# Refining an antibody Fv against a WGR domain

The antibody covered a surface where a helix lay alongside several strands in a WGR domain-containing protein from Epsilonproteobacteria. The strands displayed arginines and tyrosines, while the helix ran from an acidic end, through a hydrophobic patch, into a lysine-rich stretch.

Target sequence: MQFHQRMQRATKENNIRYYEIEISKNLFGDYFIERTYGSIKYKSFTGKRVNYFSSKDEALLFFEKIVKLKEKRGYKIHLD

Starting Fv: VH: EVQLVQSGAEVKKPGSSVKVSCKASGYDFTVDDMHWVRQAPGQSLEWIGYIDPEEKETDYNQKFKNRATLTVDNPTNTAYMELSSLRSEDTAFYYCVNDDVFITYWGQGTLVTVSS VL: DIQLTQSPSTLSASVGDRVTITCRASESVRDNYINYLTWFQQKPGKAPKLLMYAASRLASGVPSRFSGSGSGTEFTLTISSLQPDDFATYYCQQDLDDPISFGQGTKVEVK

All structures and binding outcomes here were computed, not measured. Numbering runs sequentially along each chain. Antibody residues are labelled heavy-chain or light-chain, and all others belong to the target.

## Design 1

Tyrosine in place of heavy-chain Val31, with glutamine in place of both heavy-chain Phe102 and light-chain Tyr36, fell far short of the starting design in predicted binding. No reliable complex emerged. The valine had rested against Tyr37 and Arg49, and the two aromatics had covered Leu61, Phe62, Lys65 and Lys68. Stripping those rings from the helix was plausibly costly, though no replacement was tested alone.

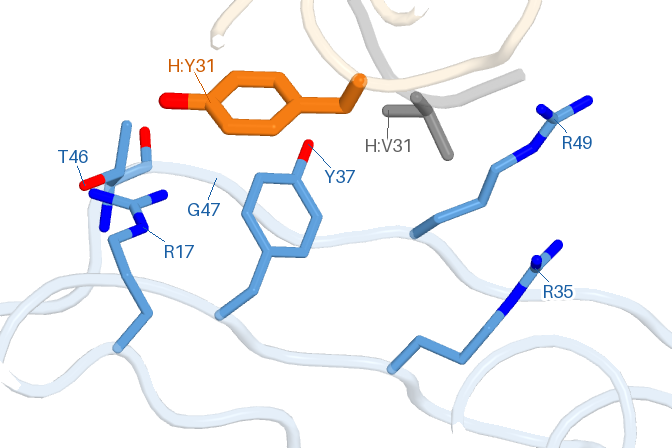
Tyrosine (orange) in place of heavy-chain Val31 (gray), overlaid on the earlier pose near target Tyr37 and Arg49 (blue). Throughout, dashed lines are the polar contacts of just the one model drawn; the discussion ignores those that don't recur across predictions.

## Design 2

Tyrosine in place of heavy-chain Asp100 and arginine in place of light-chain Asp98 were expected to weaken the complex. The first aspartate had formed salt bridges with Arg35 and Arg49, the second with Lys72. Now the antibody shifted, the tyrosine only grazed Lys65, and the arginine sat near the like charge of Arg73, suggesting a poorer electrostatic match.

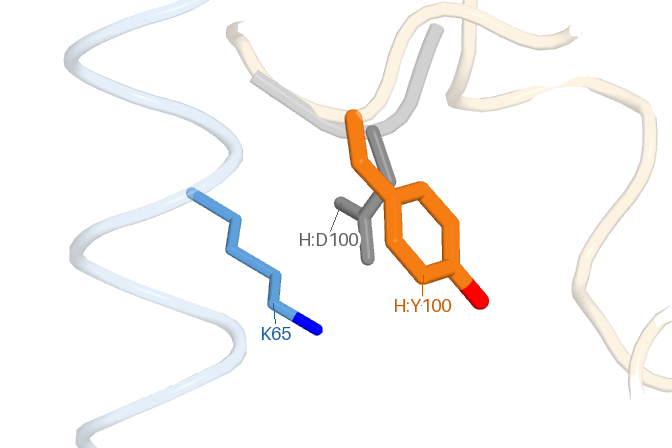
Tyrosine in place of heavy-chain Asp100 near target Lys65, with the earlier antibody overlaid on the new pose.

## Design 3

With isoleucine in place of heavy-chain Asp100, glutamine in place of light-chain Asp95 and arginine in place of light-chain Asp98, the antibody was predicted to bind far less strongly. It could not be placed with confidence, probably because acidic partners for Arg35, Arg49, Lys65 and Lys72 had vanished together.

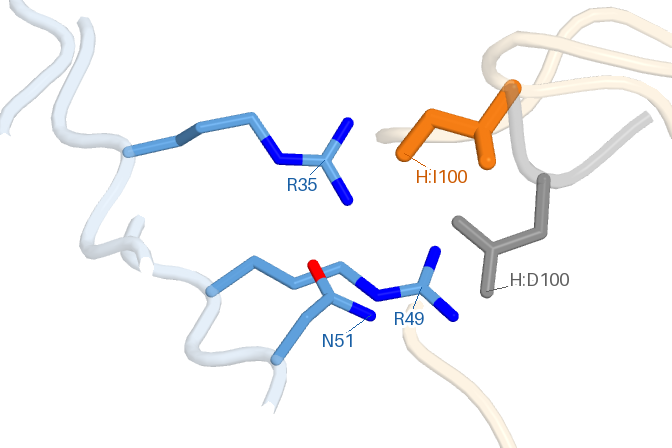
Isoleucine in place of heavy-chain Asp100, overlaid on the earlier pose near target Arg35, Arg49 and Asn51.

## Design 4

With valine in place of heavy-chain Asp28, aspartate in place of heavy-chain Tyr50 and glutamine in place of heavy-chain Glu57, modelled binding was on par with the start. The new aspartate paired with Lys72 and Arg73, and the glutamine hydrogen-bonded to the Arg73 backbone. Losses, including a hydrogen bond to Tyr37 and a salt bridge to Arg9, apparently offset these gains. The starting design was retained.

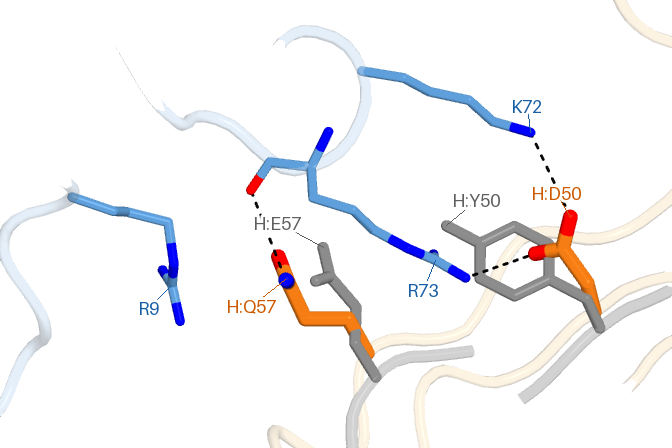
Glutamine and aspartate in place of heavy-chain Glu57 and Tyr50, near target Arg9, Lys72 and Arg73.

## Design 5

Tryptophan in place of both heavy-chain Glu55 and light-chain Tyr33 was predicted to preserve affinity. The first traded salt bridges with Arg9 and Arg17 for packing against those residues and their neighbours. The second lay along Leu60, Leu61 and Glu64, much as the tyrosine had. Broader packing seemed only to compensate for what was lost, and neither replacement was kept.

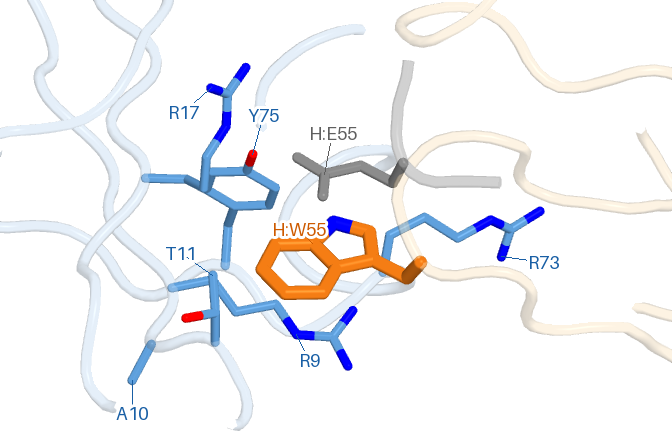
Tryptophan in place of heavy-chain Glu55, near target Arg9, Thr11, Arg17 and Tyr75.

## Design 6

Next came proline in place of heavy-chain Asp28, leucine in place of heavy-chain Asp99 and glycine in place of heavy-chain Val101. Together they helped predicted binding. The leucine reached the nonpolar Leu69, where the aspartate had made no lasting contact, and the proline exchanged a hydrogen bond to Tyr37 for packing against Arg49. Glycine gave up the valine's packing but preserved its backbone hydrogen bond to Lys65. The credit could not be divided, and all three were carried forward.

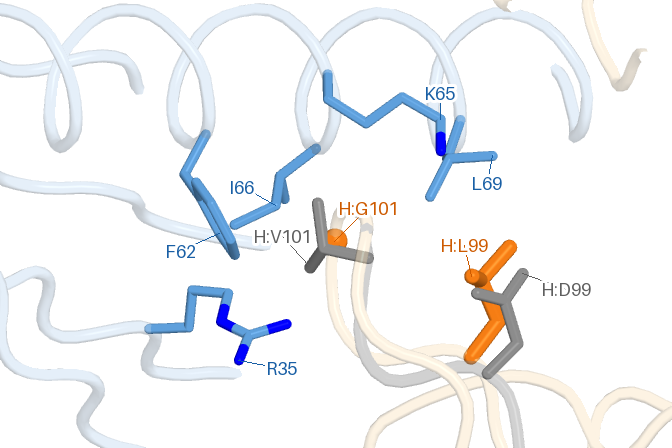
Glycine and leucine in place of heavy-chain Val101 and Asp99, near target Phe62, Lys65 and Leu69.

## Design 7

Tyrosine in place of heavy-chain Asp32 greatly underperformed the best design so far in modelled binding. The aspartate had paired with Arg35, Arg49 and Lys70. Tyrosine still hydrogen-bonded to both arginines and lay against them, but a neutral ring was apparently a poor substitute for a compact charge in this basic cluster. Nearby hydrogen bonds to Tyr37 also disappeared.

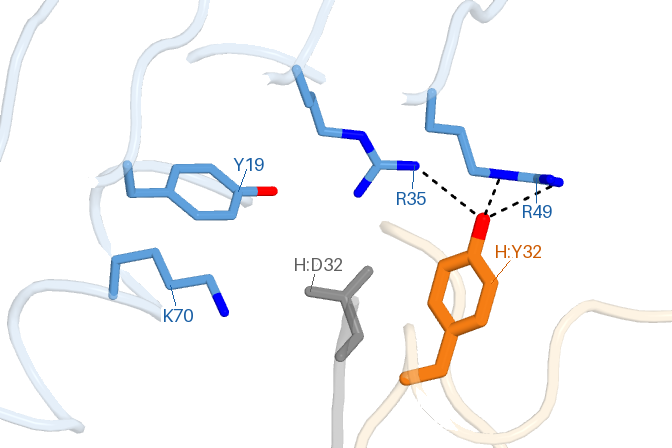
Tyrosine in place of heavy-chain Asp32, near target Arg35, Arg49 and Lys70.

## Design 8

Phenylalanine in place of light-chain Asp95 and glutamine in place of light-chain Asp98 were expected to weaken the complex severely. No convincing arrangement was found. The aspartates had engaged Lys65, Lys72 and Arg73, so neutralizing both probably loosened the hold on the helix.

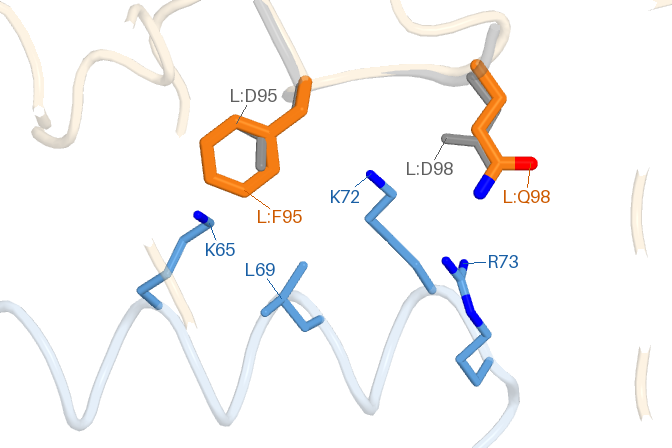
Phenylalanine and glutamine in place of light-chain Asp95 and Asp98, overlaid on the earlier pose near target Lys65, Lys72 and Arg73.

## Design 9

With only glutamine in place of light-chain Asp95, the antibody was predicted to bind far less strongly, and its placement was again uncertain. This isolated the position. The aspartate had supplied a salt bridge to Lys65 and a backbone hydrogen bond to Lys72. Glutamine is polar but longer and uncharged, which pointed to the salt bridge as an anchor.

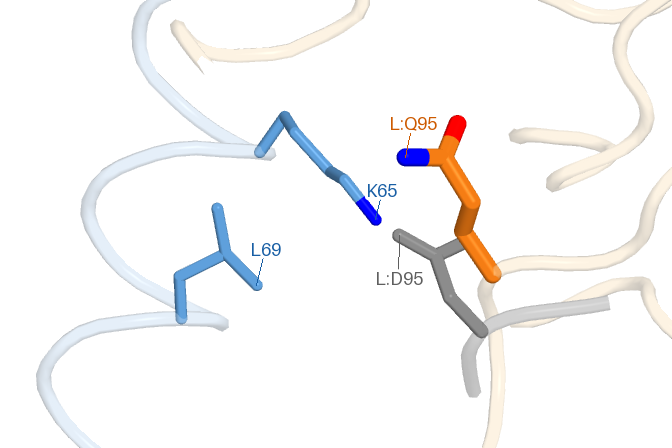
Glutamine in place of light-chain Asp95, near target Lys65 and Leu69.

## Design 10

Computed binding with serine in place of light-chain Tyr53 was worse than that of the best design so far. This framework tyrosine had hydrogen-bonded to Glu58 and leaned against Phe62. Serine kept a hydroxyl but made no persistent contact, presumably lacking the reach.

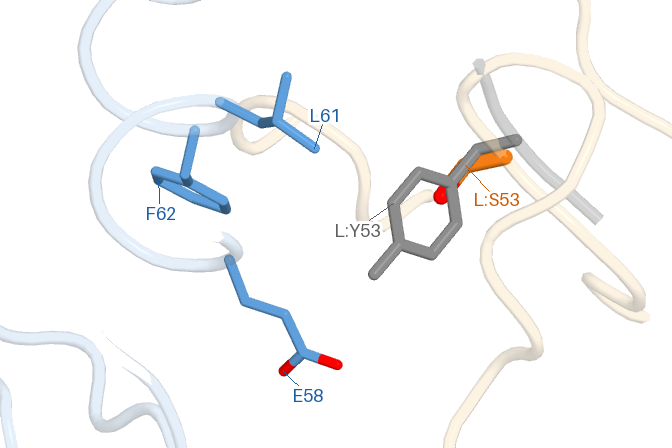
Serine in place of light-chain Tyr53, near target Glu58, Leu61 and Phe62.

## Design 11

Glutamate in place of light-chain Ile34 with tryptophan in place of light-chain Asp95 was predicted to lower affinity sharply. There was no trustworthy complex to inspect. Losing the Lys65 salt bridge may have sufficed, although an acid also seemed ill suited to the isoleucine's seat against Leu61 and Glu64.

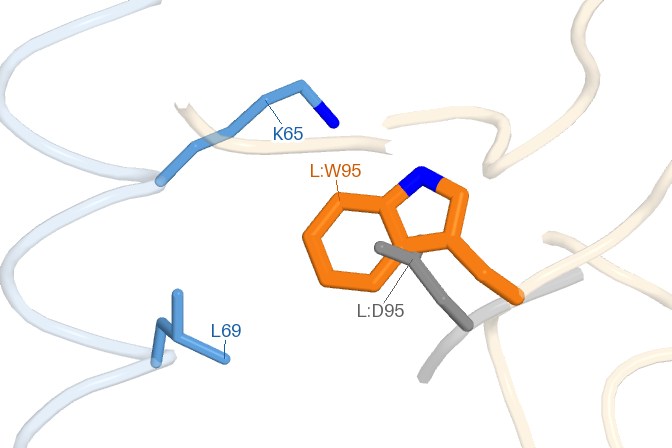
Tryptophan in place of light-chain Asp95, near target Lys65 and Leu69.

## Design 12

Then came tryptophan in place of heavy-chain Asp33 and glutamate in place of light-chain Leu96. They hurt predicted binding badly. Tryptophan still touched Arg73 but forfeited the salt bridge. The glutamate paired with Lys68, whereas the leucine had made a backbone hydrogen bond to Lys72. That new pairing apparently could not repay the losses, which extended to heavy-chain bonds with Tyr37 and Arg35.

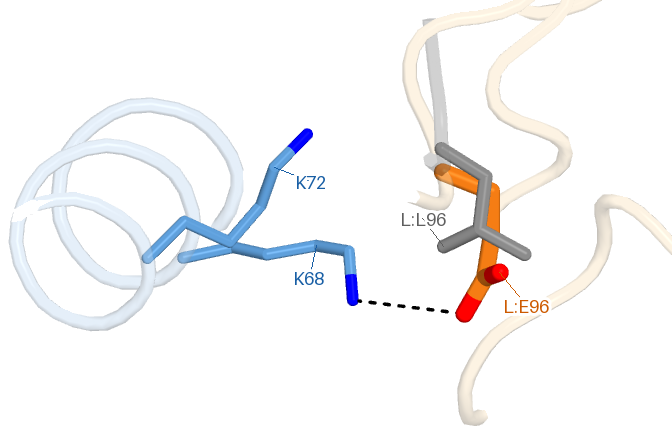
Glutamate in place of light-chain Leu96, near target Lys68 and Lys72.

## Design 13

Histidine in place of heavy-chain Asp100 underperformed the best design so far in predicted binding. Salt bridges to Arg35 and Arg49 and a hydrogen bond to Asn51 gave way to glancing contacts. This single replacement supported what designs 2 and 3 had suggested, that these arginines favored an acid here.

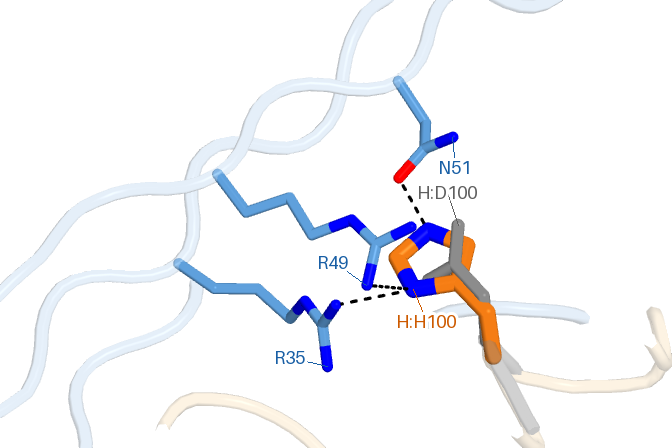
Histidine in place of heavy-chain Asp100, near target Arg35, Arg49 and Asn51.

## Design 14

Leucine in place of heavy-chain Glu54 and tryptophan in place of light-chain Arg57 were expected to strengthen the complex. Each surrendered a salt bridge, to Arg17 and Glu58 respectively. Leucine settled against Arg17 and Tyr37, while tryptophan covered Asp57, Glu58 and Leu61. Light-chain Tyr53 and Ala54 also closed onto Leu61. Burying nonpolar surface may have been worth more than these particular ion pairs. Both replacements were carried forward, their separate effects unknown.

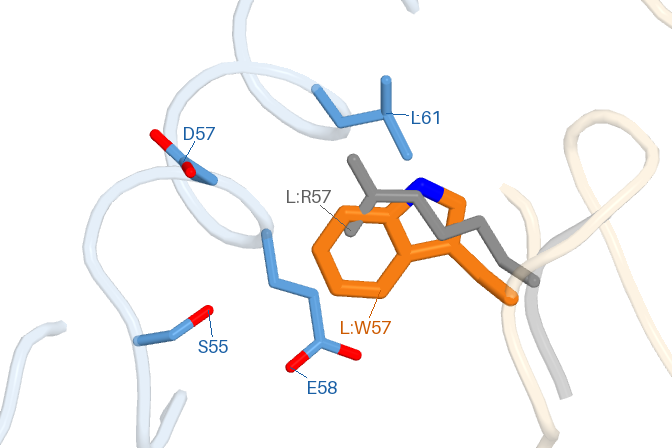
Tryptophan in place of light-chain Arg57, near target Asp57, Glu58 and Leu61.

## Design 15

With asparagine in place of heavy-chain Gly101, the antibody was predicted to bind less strongly. Asparagine touched Phe62, but the backbone hydrogen bond to Lys65 was gone and heavy-chain Leu99 lost contact with Leu69. A polar side chain against this hydrophobic patch may have disturbed the loop.

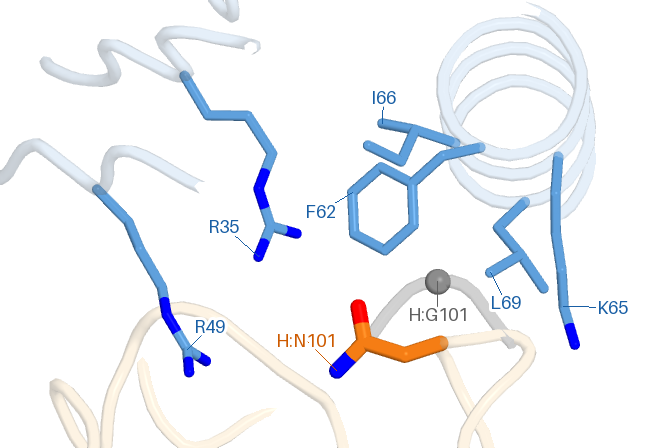
Asparagine in place of heavy-chain Gly101, near target Phe62, Lys65 and Leu69.

## Design 16

With phenylalanine in place of heavy-chain Tyr27, asparagine in place of heavy-chain Gly101 and leucine in place of light-chain Asp95, modelled binding was far worse than that of the best design so far. No dependable structure resulted. The last two replacements threatened bonds to Lys65, a likely cause. The effect of changing the tyrosine, which had rested on Arg49, could not be separated.

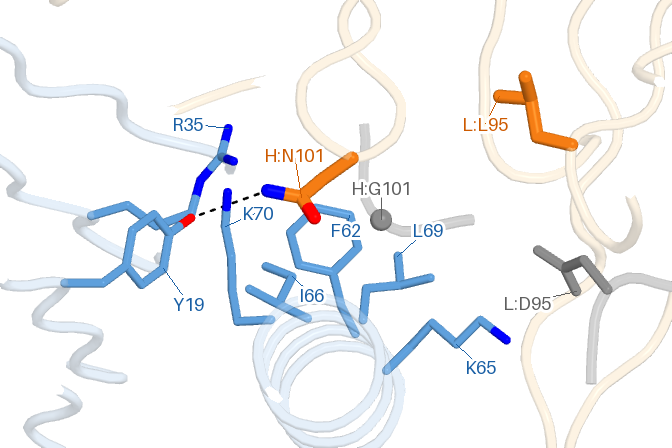
Asparagine in place of heavy-chain Gly101 and leucine in place of light-chain Asp95, near target Phe62, Lys65 and Leu69.

## Design 17

Tryptophan in place of heavy-chain Asn98 was predicted to enhance affinity. A hydrogen bond to Arg49 became packing against it, while heavy-chain Tyr27 and Val31 let go of that residue. An indole offers arginine a broad, electron-rich face, which could explain the gain. The replacement was kept.

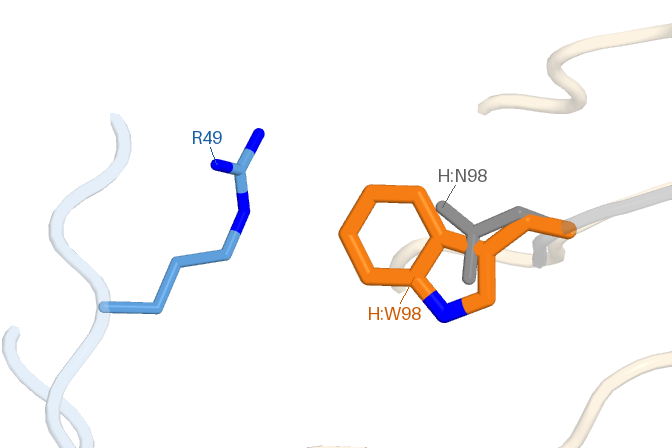
Tryptophan in place of heavy-chain Asn98, near target Arg49.

## Design 18

Here the replacements were serine in place of light-chain Asp95 and glutamine in place of light-chain Asp98. They hurt predicted binding. Neither new residue held onto the target. Since light-chain Asp98 had by now only brushed Lys72, the lost salt bridge to Lys65 was the likelier cause.

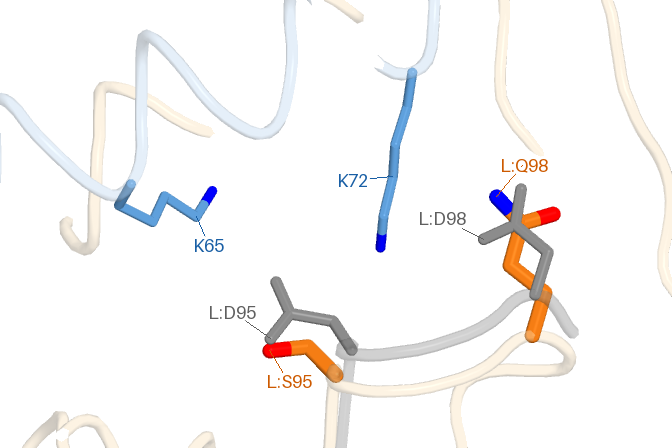
Serine and glutamine in place of light-chain Asp95 and Asp98, near target Lys65 and Lys72.

## What this target wants from a binder

Design 17 was the best overall, with a confidently modelled interface and far better predicted binding than the start. It carried heavy-chain Pro28, Leu54, Trp98, Leu99 and Gly101, together with light-chain Trp57.

Final Fv: VH: EVQLVQSGAEVKKPGSSVKVSCKASGYPFTVDDMHWVRQAPGQSLEWIGYIDPLEKETDYNQKFKNRATLTVDNPTNTAYMELSSLRSEDTAFYYCVWLDGFITYWGQGTLVTVSS VL: DIQLTQSPSTLSASVGDRVTITCRASESVRDNYINYLTWFQQKPGKAPKLLMYAASWLASGVPSRFSGSGSGTEFTLTISSLQPDDFATYYCQQDLDDPISFGQGTKVEVK

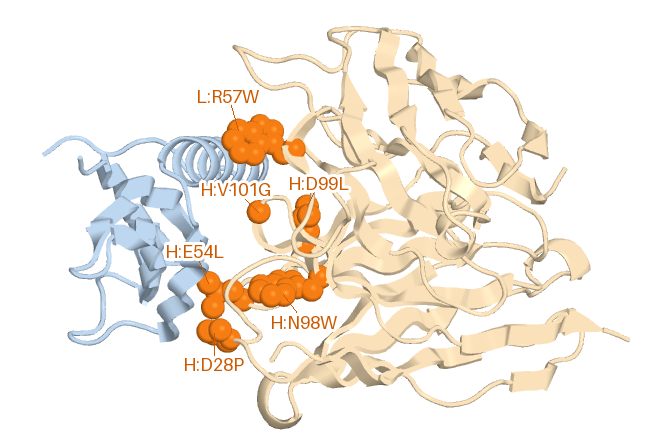
The final complex, with the target pale blue, the antibody pale orange and side chains differing from the start as orange spheres.

The predictions favored short acids facing the target's basic residues. The clearest were light-chain Asp95 against Lys65, heavy-chain Asp32 against Arg35 and Lys70, and heavy-chain Asp100 against Arg35 and Arg49, each supported by a single replacement. Heavy-chain Asp33 against Arg73 probably belonged with them.

Around those charges they favored aromatic and aliphatic packing, most directly heavy-chain Trp98 on Arg49 and light-chain Tyr53 reaching Glu58. Heavy-chain Leu99 on Leu69, heavy-chain Leu54 on Arg17 and Tyr37, and light-chain Trp57 on Leu61 fitted the pattern, although each arrived with other replacements.

The predictions argued against neutralizing the anchoring aspartates, shortening light-chain Tyr53, putting asparagine at heavy-chain position 101 and, less certainly, removing the aromatics over Lys65. Salt bridges to Arg9, Arg17 and Glu58 appeared more negotiable, at least when other contacts took their place.